Engineer: The target is a helix-turn-helix transcriptional regulator, with this sequence: MSSEQSEKLKLIRESERLKTKELAELIGINYYTYHGYESGKSKMPMDAGMKLFKHPRFRKYRDWFMFDEIDPEAGQIAPALAHSGQNLTTSQHSGQKTG

The starting binder is a 118-residue nanobody: EVKLVESGGGLVQPGGSLRLSCAASGFTFSKASMGWYRQTPGKQRDLVADIYPDGDTVYGDSVKGRFTISRDNTKNTVYLQMNSLKPEDTAVYYCAALVVGGRADYYWGQGTQVTVSS

Here is the predicted structure of the unmutated complex.
Amino acid sequence: MSSEQSEKLKLIRESERLKTKELAELIGINYYTYHGYESGKSKMPMDAGMKLFKHPRFRKYRDWFMFDEIDPEAGQIAPALAHSGQNLTTSQHSGQKTG
Amino acid sequence: EVKLVESGGGLVQPGGSLRLSCAASGFTFSKASMGWYRQTPGKQRDLVADIYPDGDTVYGDSVKGRFTISRDNTKNTVYLQMNSLKPEDTAVYYCAALVVGGRADYYWGQGTQVTVSS
């Protein structure tokens, strides 16, 4: 439930190879507020989620984060690290970035 | 097309109650995140309540303990039960939806006026 949201946020941030402060700055959310979401202290409200997914770097993860859905043909994907137990470092994943 | 229609607004005395409804169509309701926002003239829309597809909720600080958001997936409807109403709750209340495969921003209804006054 709320712990799943915090884990999903961490997966997005780590898949983009960002520190917590860097992500907060990119999306215009106070660092301590964002840290509260990622640590599970606070449930992220949908308007904060919109700040994340309006950003071009993170928009591709919106459907996965919000709805557990993907549509790669429409550019909606899961972050690379969401495939725990499946490392994609040996695959030819042309649409995926590690850093 | 996505369509959100609010109802249940009106004039109510302080301490009274109202129940807002938002009928939704044009998307898979059970997978949508739904919310209620409110706006007074000259101000931005403020969060009242969010409800996620799993039923988890978030409330604005000024309404916690007084308002309850709920959803009925069989009727494609989201509700806002408003109790212990105060004059500062006077606003236009908007239904909002985030839809799978949709745009990054909310879809909005037309709004329903709630006025709390003696």

How does it sit?

Analyst: Every structure and binding outcome here is computed, not measured. Numbering runs sequentially along each chain, without an antibody scheme. Binder S33, D50, Y52, L98 and Y106 gather around target M46, while the CDR3 backbone hydrogen-bonds to target R62 and D63. Binder K31, D56 and D105 form salt bridges with target E69, K43 and K54, respectively. Each candidate is built on the best design so far, the template.

Engineer: Binder D50 in CDR2 rests against target M46 and hydrogen-bonds to its backbone. Is D50F a predicted upgrade?

Analyst: No, it's a predicted downgrade, with no reliable pose. Phenylalanine cannot make that hydrogen bond, which may explain the loss.

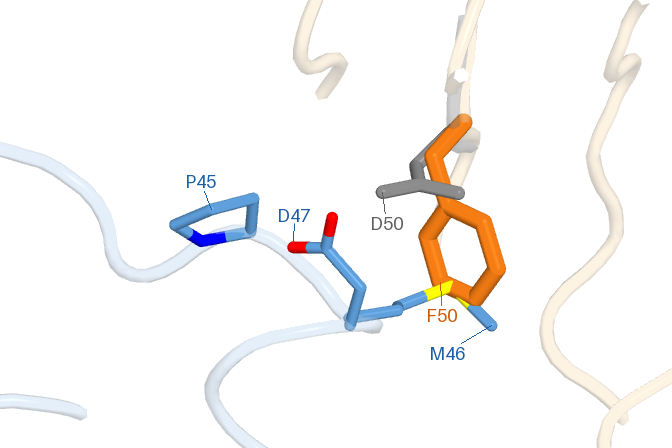
D50F overlaid on the template's pose, with the old side chain gray, the new one orange and target P45, M46 and D47 blue. Dashes in these pictures mark polar contacts in a single prediction; the description keeps to bonds found in a majority of the models.

Engineer: Binder D54 grazes target M1, and binder D105 touches target M50 and pairs with K54. Does D54M/D105H weaken predicted binding?

Analyst: Yes, it does, and placement becomes uncertain. The lost salt bridge is a plausible cause, but neither mutation is isolated.

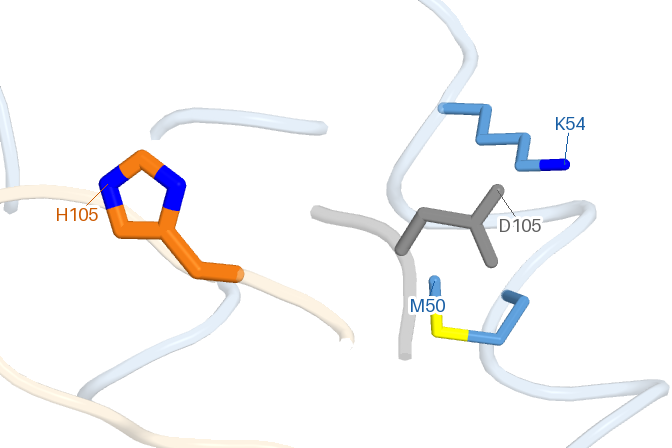
D105H overlaid on the template's pose, near target M50 and K54.

Engineer: Binder L98 in CDR3 lies against target M46 and M50. What verdict would you give L98K?

Analyst: Unfavourable; predicted binding goes down, without a dependable pose. A long, positive side chain may be unwelcome near those methionines and target R62.

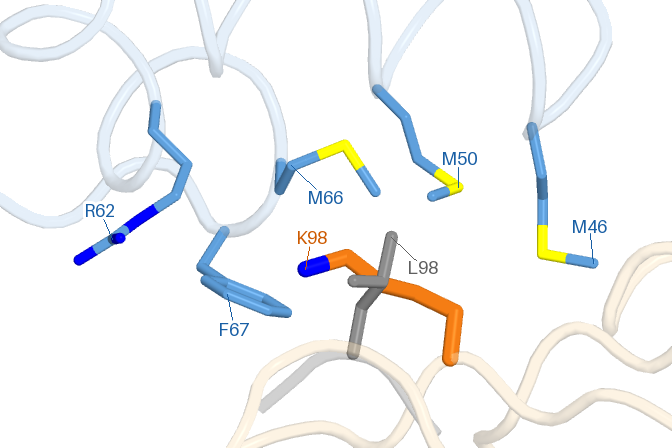
L98K among target M46, M50, R62, M66 and F67.

Engineer: Binder D50 bonds to target M46, and binder G102's backbone to target R62. Does D50L/G102W make the modelled binder stickier?

Analyst: No, it's predicted to be less sticky, and its position is unclear. Leucine forfeits a hydrogen bond and tryptophan may strain CDR3; either could be responsible.

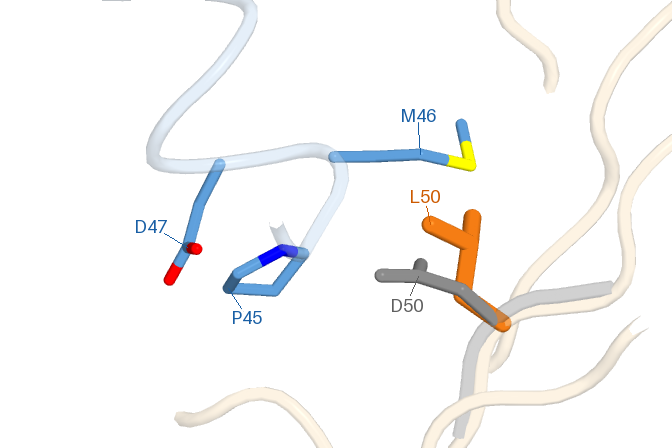
D50L overlaid on the template's pose, near target P45, M46 and D47.

Engineer: Binder A104 in CDR3 only brushes target M50 and R62. Is A104E an upgrade?

Analyst: No, it's a predicted sideways move, so the template stays. Glutamate just skims target R62, probably too lightly to matter.

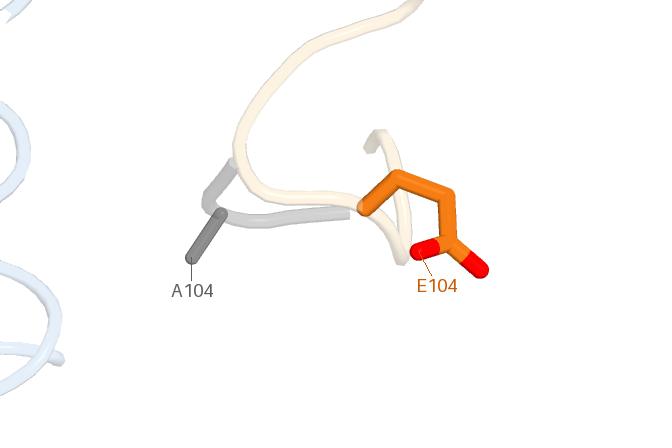
A104E with the old binder overlaid on the new pose and no target residue close enough to draw.

Engineer: Binder D50 bonds to target M46, while binder Y106 leans on target M46 and M50. Does D50Q/Y106R weaken predicted binding?

Analyst: Yes, it does, and no trustworthy pose emerges. Glutamine may miss aspartate's bonding geometry, or arginine may suit the methionines poorly.

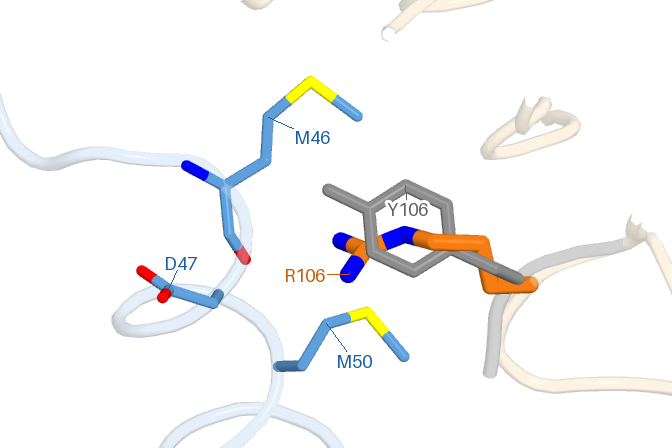
Y106R overlaid on the template's pose, near target M46, D47 and M50.

Engineer: Binder S33 in CDR1 touches target M46. What's your verdict on S33Y?

Analyst: Favourable; predicted binding goes up, and this becomes the template. Tyrosine reaches target M46, M66 and F67 and hydrogen-bonds to M66's backbone, while binder A104 gains contact with target R59. The ring likely fills hydrophobic space that serine leaves open, with the hydroxyl anchoring it.

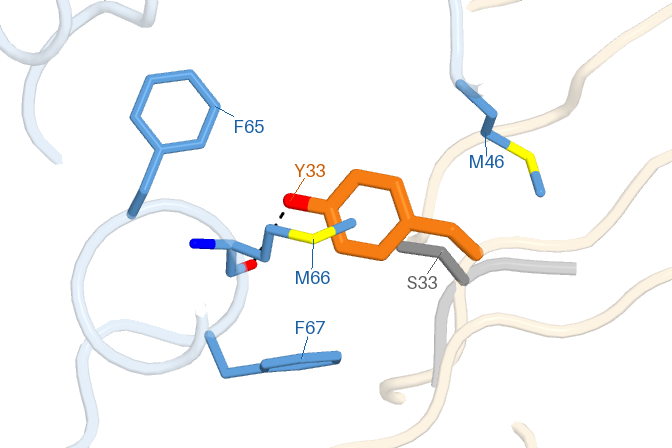
S33Y beside target M46, F65, M66 and F67.

Engineer: Binder Y33 now holds that patch, and binder L98 touches target M46, M50 and M66. Does Y33D/L98R make the modelled binder stickier?

Analyst: No, far less sticky by prediction, with no settled pose. Losing the ring and introducing arginine could both disrupt packing around target M46.

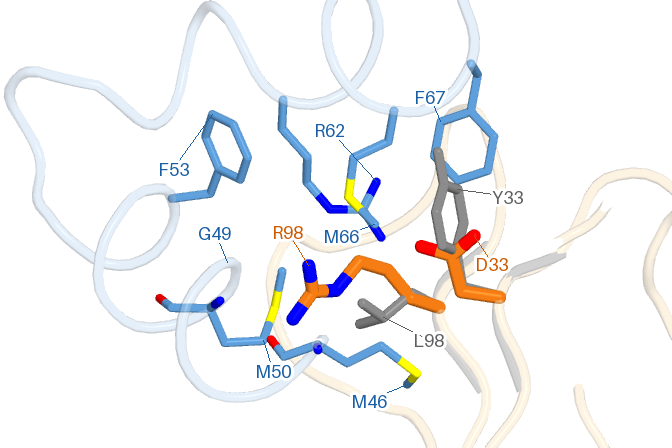
Y33D/L98R overlaid on the template's pose, near target M46, M50, R62, M66 and F67.

Engineer: Binder V58 in CDR2 meets target K43 and P45, and binder D105 pairs with target K54. Is V58G/D105I an upgrade?

Analyst: No, it's a large predicted downgrade, and the pose is unreliable. Glycine removes a packing side chain and isoleucine a charge, though their effects can't be separated.

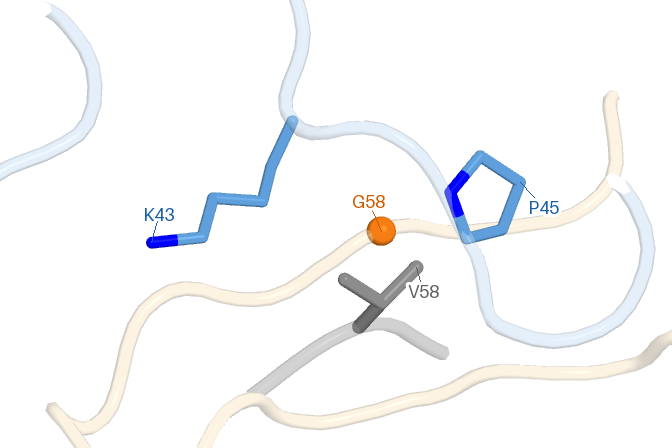
V58G beside target K43 and P45.

Engineer: Binder V99's backbone bonds to target R62. Binder Y106 contacts target M46 and M50 and now bonds to the M46 and D47 backbones. Does V99I/Y106T weaken predicted binding?

Analyst: No, it's predicted to strengthen it, and both mutations join the template. Isoleucine keeps the backbone bond, threonine hardly reaches the methionines, and binder V58 loses contact with target P45. These contacts don't explain the gain, and neither mutation can take sole credit.

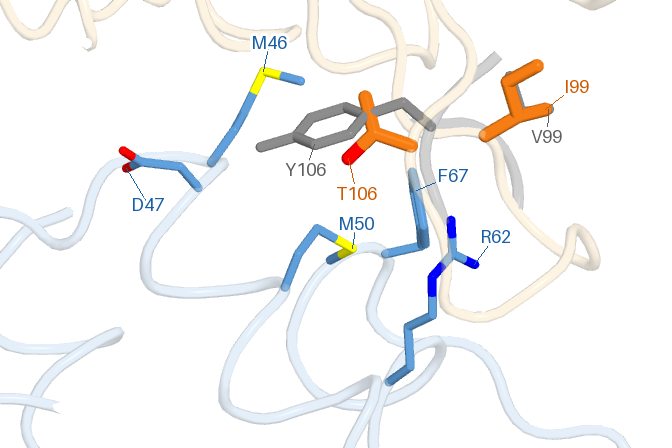
V99I/Y106T near target M46, D47, M50, R62 and F67.

Engineer: Binder Y33 sits against target M46, M66 and F67, and binder V100 against target D63, F67 and E69. How would you judge Y33E/V100E?

Analyst: Unfavourable; predicted binding drops sharply, leaving no convincing pose. Either glutamate may spoil hydrophobic packing, and the one at 100 may repel target D63 and E69.

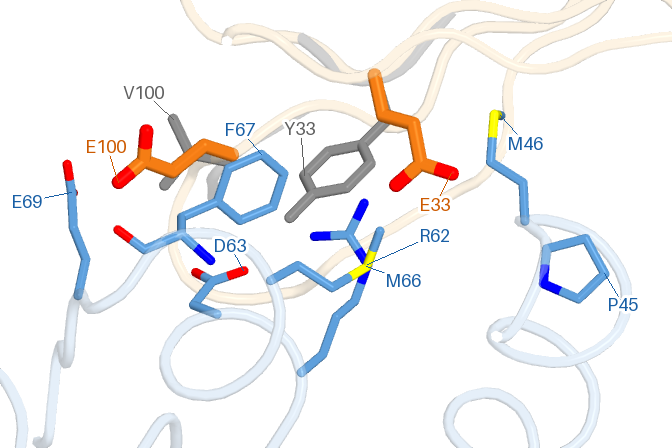
Y33E/V100E overlaid on the template's pose, near target M46, D63, M66, F67 and E69.

Engineer: Binder D50 now touches target P45 and M46, still bonding to the latter's backbone. Does D50V make the modelled binder stickier?

Analyst: No, it's predicted to be much less sticky, with doubtful placement. Even a compact hydrophobic replacement fares badly, suggesting that the polar bond matters.

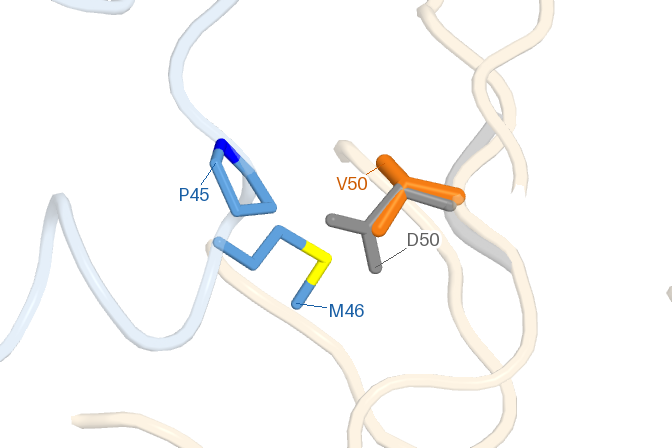
D50V overlaid on the template's pose, near target P45 and M46.

Engineer: Binder Y33 and D50 bond to the backbones of target M66 and M46, respectively. Is Y33V/D50I an upgrade?

Analyst: No, it's a steep predicted downgrade, lacking a clear pose. Neither replacement side chain can hydrogen-bond, so both anchors are probably lost.

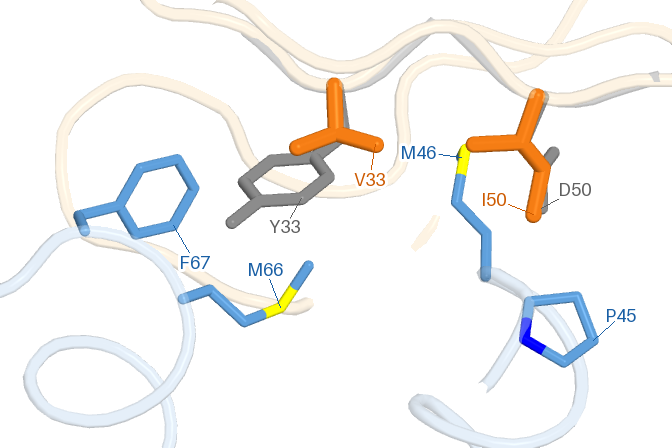
Y33V/D50I overlaid on the template's pose, near target P45, M46, M66 and F67.

Engineer: Binder Y52 in CDR2 rests on target K43 and bonds to target Q5 and the M44 backbone. Does Y52E weaken predicted binding?

Analyst: No, predicted binding looks unaffected, and the template stays. Glutamate forms a salt bridge with target K43. Binder Y37, L47 and V58 gain contact with target M50, D47 and P45, respectively, while binder Y33 loses target M46. These changes may balance out.

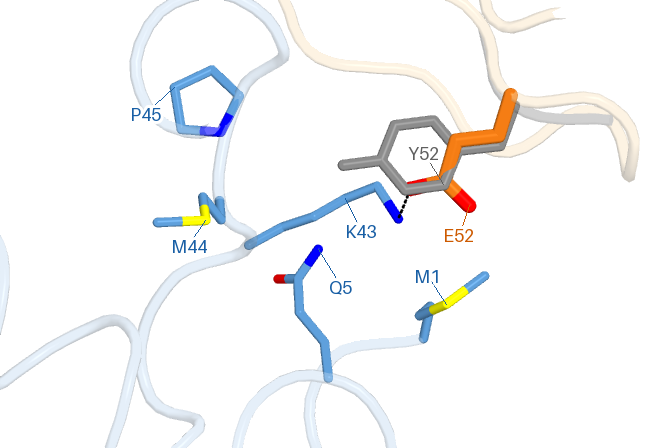
Y52E near target M1, Q5, K43, M44 and P45.

Engineer: Binder Y33 spans target M46, M66 and F67 in the template. What verdict does Y33D get alone?

Analyst: Unfavourable; computed binding falls a long way, with no reliable pose. This isolates position 33, where a short, charged side chain probably cannot replace tyrosine's packing and reach.

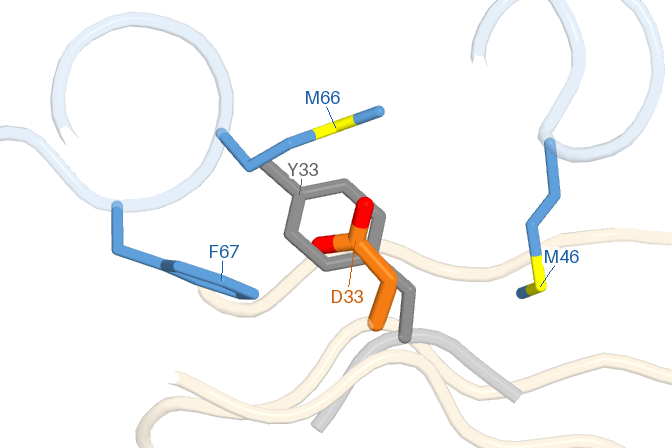
Y33D beside target M46, M66 and F67.

Engineer: Binder Y52 still contacts target Q5, K43 and M44. Does Y52T make the modelled binder stickier?

Analyst: No, about equally sticky by prediction, so tyrosine stays. Threonine makes no lasting contact. Binder Y37 and T106 gain target M50, and binder V58 gains target P45; binder Y33 loses target M46, and binder D56 its salt bridge. Position 52's contacts seem dispensable.

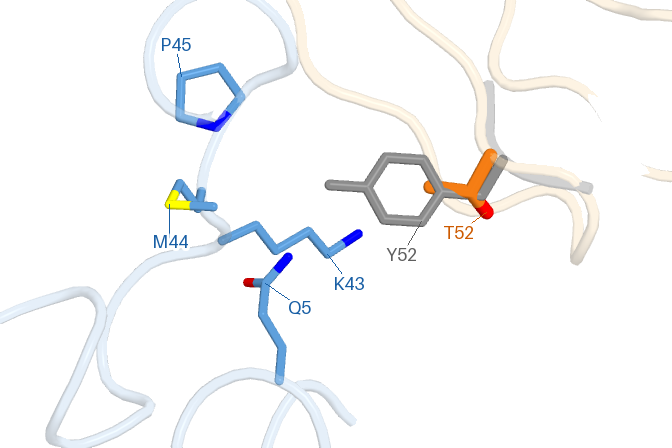
Y52T near target Q5, K43, M44 and P45.

Engineer: Binder Y33 covers target M46, M66 and F67, while binder G35, also in CDR1, grazes target M46. Is Y33S/G35N an upgrade?

Analyst: No, it's a major predicted downgrade, with placement unresolved. Serine likely surrenders tyrosine's gain, and asparagine may add crowding.

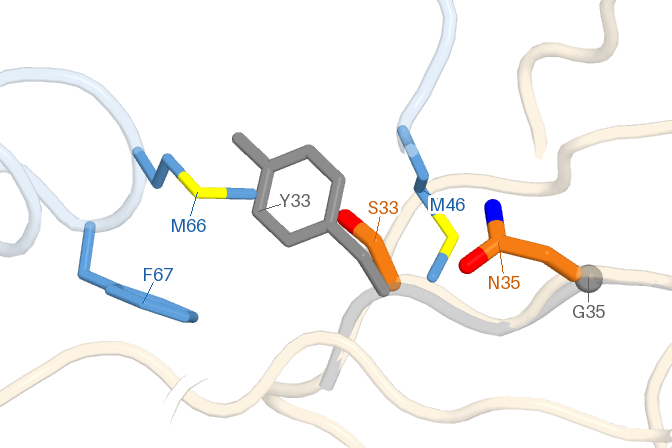
Y33S/G35N overlaid on the template's pose, near target M46, M66 and F67.

Engineer: Binder L98 lies against target M46, M50 and M66. Does L98D weaken predicted binding?

Analyst: No, it strengthens predicted binding and joins the template. Aspartate keeps contact with target M46 and M66, binder T106 and W108 pick up target M50, and binder A104 meets target K54. A shorter, acidic side chain may let CDR3 settle better near target R62 than lysine or arginine would, although no salt bridge appears.

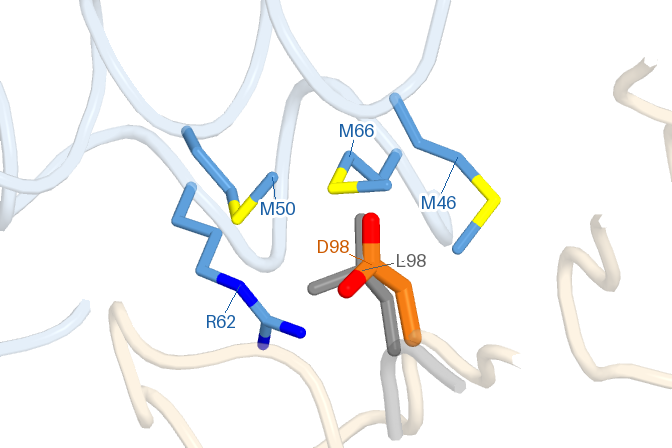
L98D near target M46, M50, R62 and M66.

Engineer: Which design is best overall?

Analyst: S33Y/L98D/V99I/Y106T is predicted to bind far better than the start, with a confidently modelled interface: EVKLVESGGGLVQPGGSLRLSCAASGFTFSKAYMGWYRQTPGKQRDLVADIYPDGDTVYGDSVKGRFTISRDNTKNTVYLQMNSLKPEDTAVYYCAADIVGGRADTYWGQGTQVTVSS

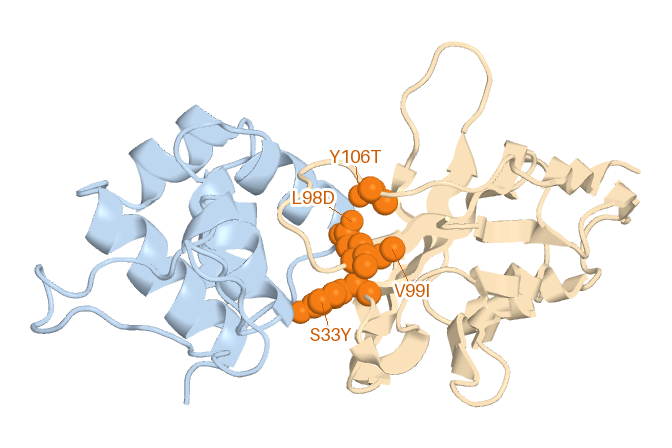
The final complex, with the target pale blue, the binder pale orange and side chains that differ from the start as orange spheres.

Engineer: What does this target want from a binder?

Analyst: The predictions favour packing around target M46, M50, M66 and F67, secured by hydrogen bonds to the target backbone. On the binder, that means tyrosine at 33 and aspartate at 50, supported by framework Y37 and W108. Aspartate beats leucine at 98, so hydrophobic neighbours don't always call for a hydrophobic residue. Binder I99 and T106 are favoured as a pair, and the backbone from 99 to 103 holds target R62 and D63.

Binder positions 52 and 104 tolerate the changes tried. The predictions argue against replacing binder Y33 or D50, or putting a positive charge at 98. Keeping binder V58 and V100 hydrophobic and D105 acidic also looks prudent, though that evidence comes only from paired mutations.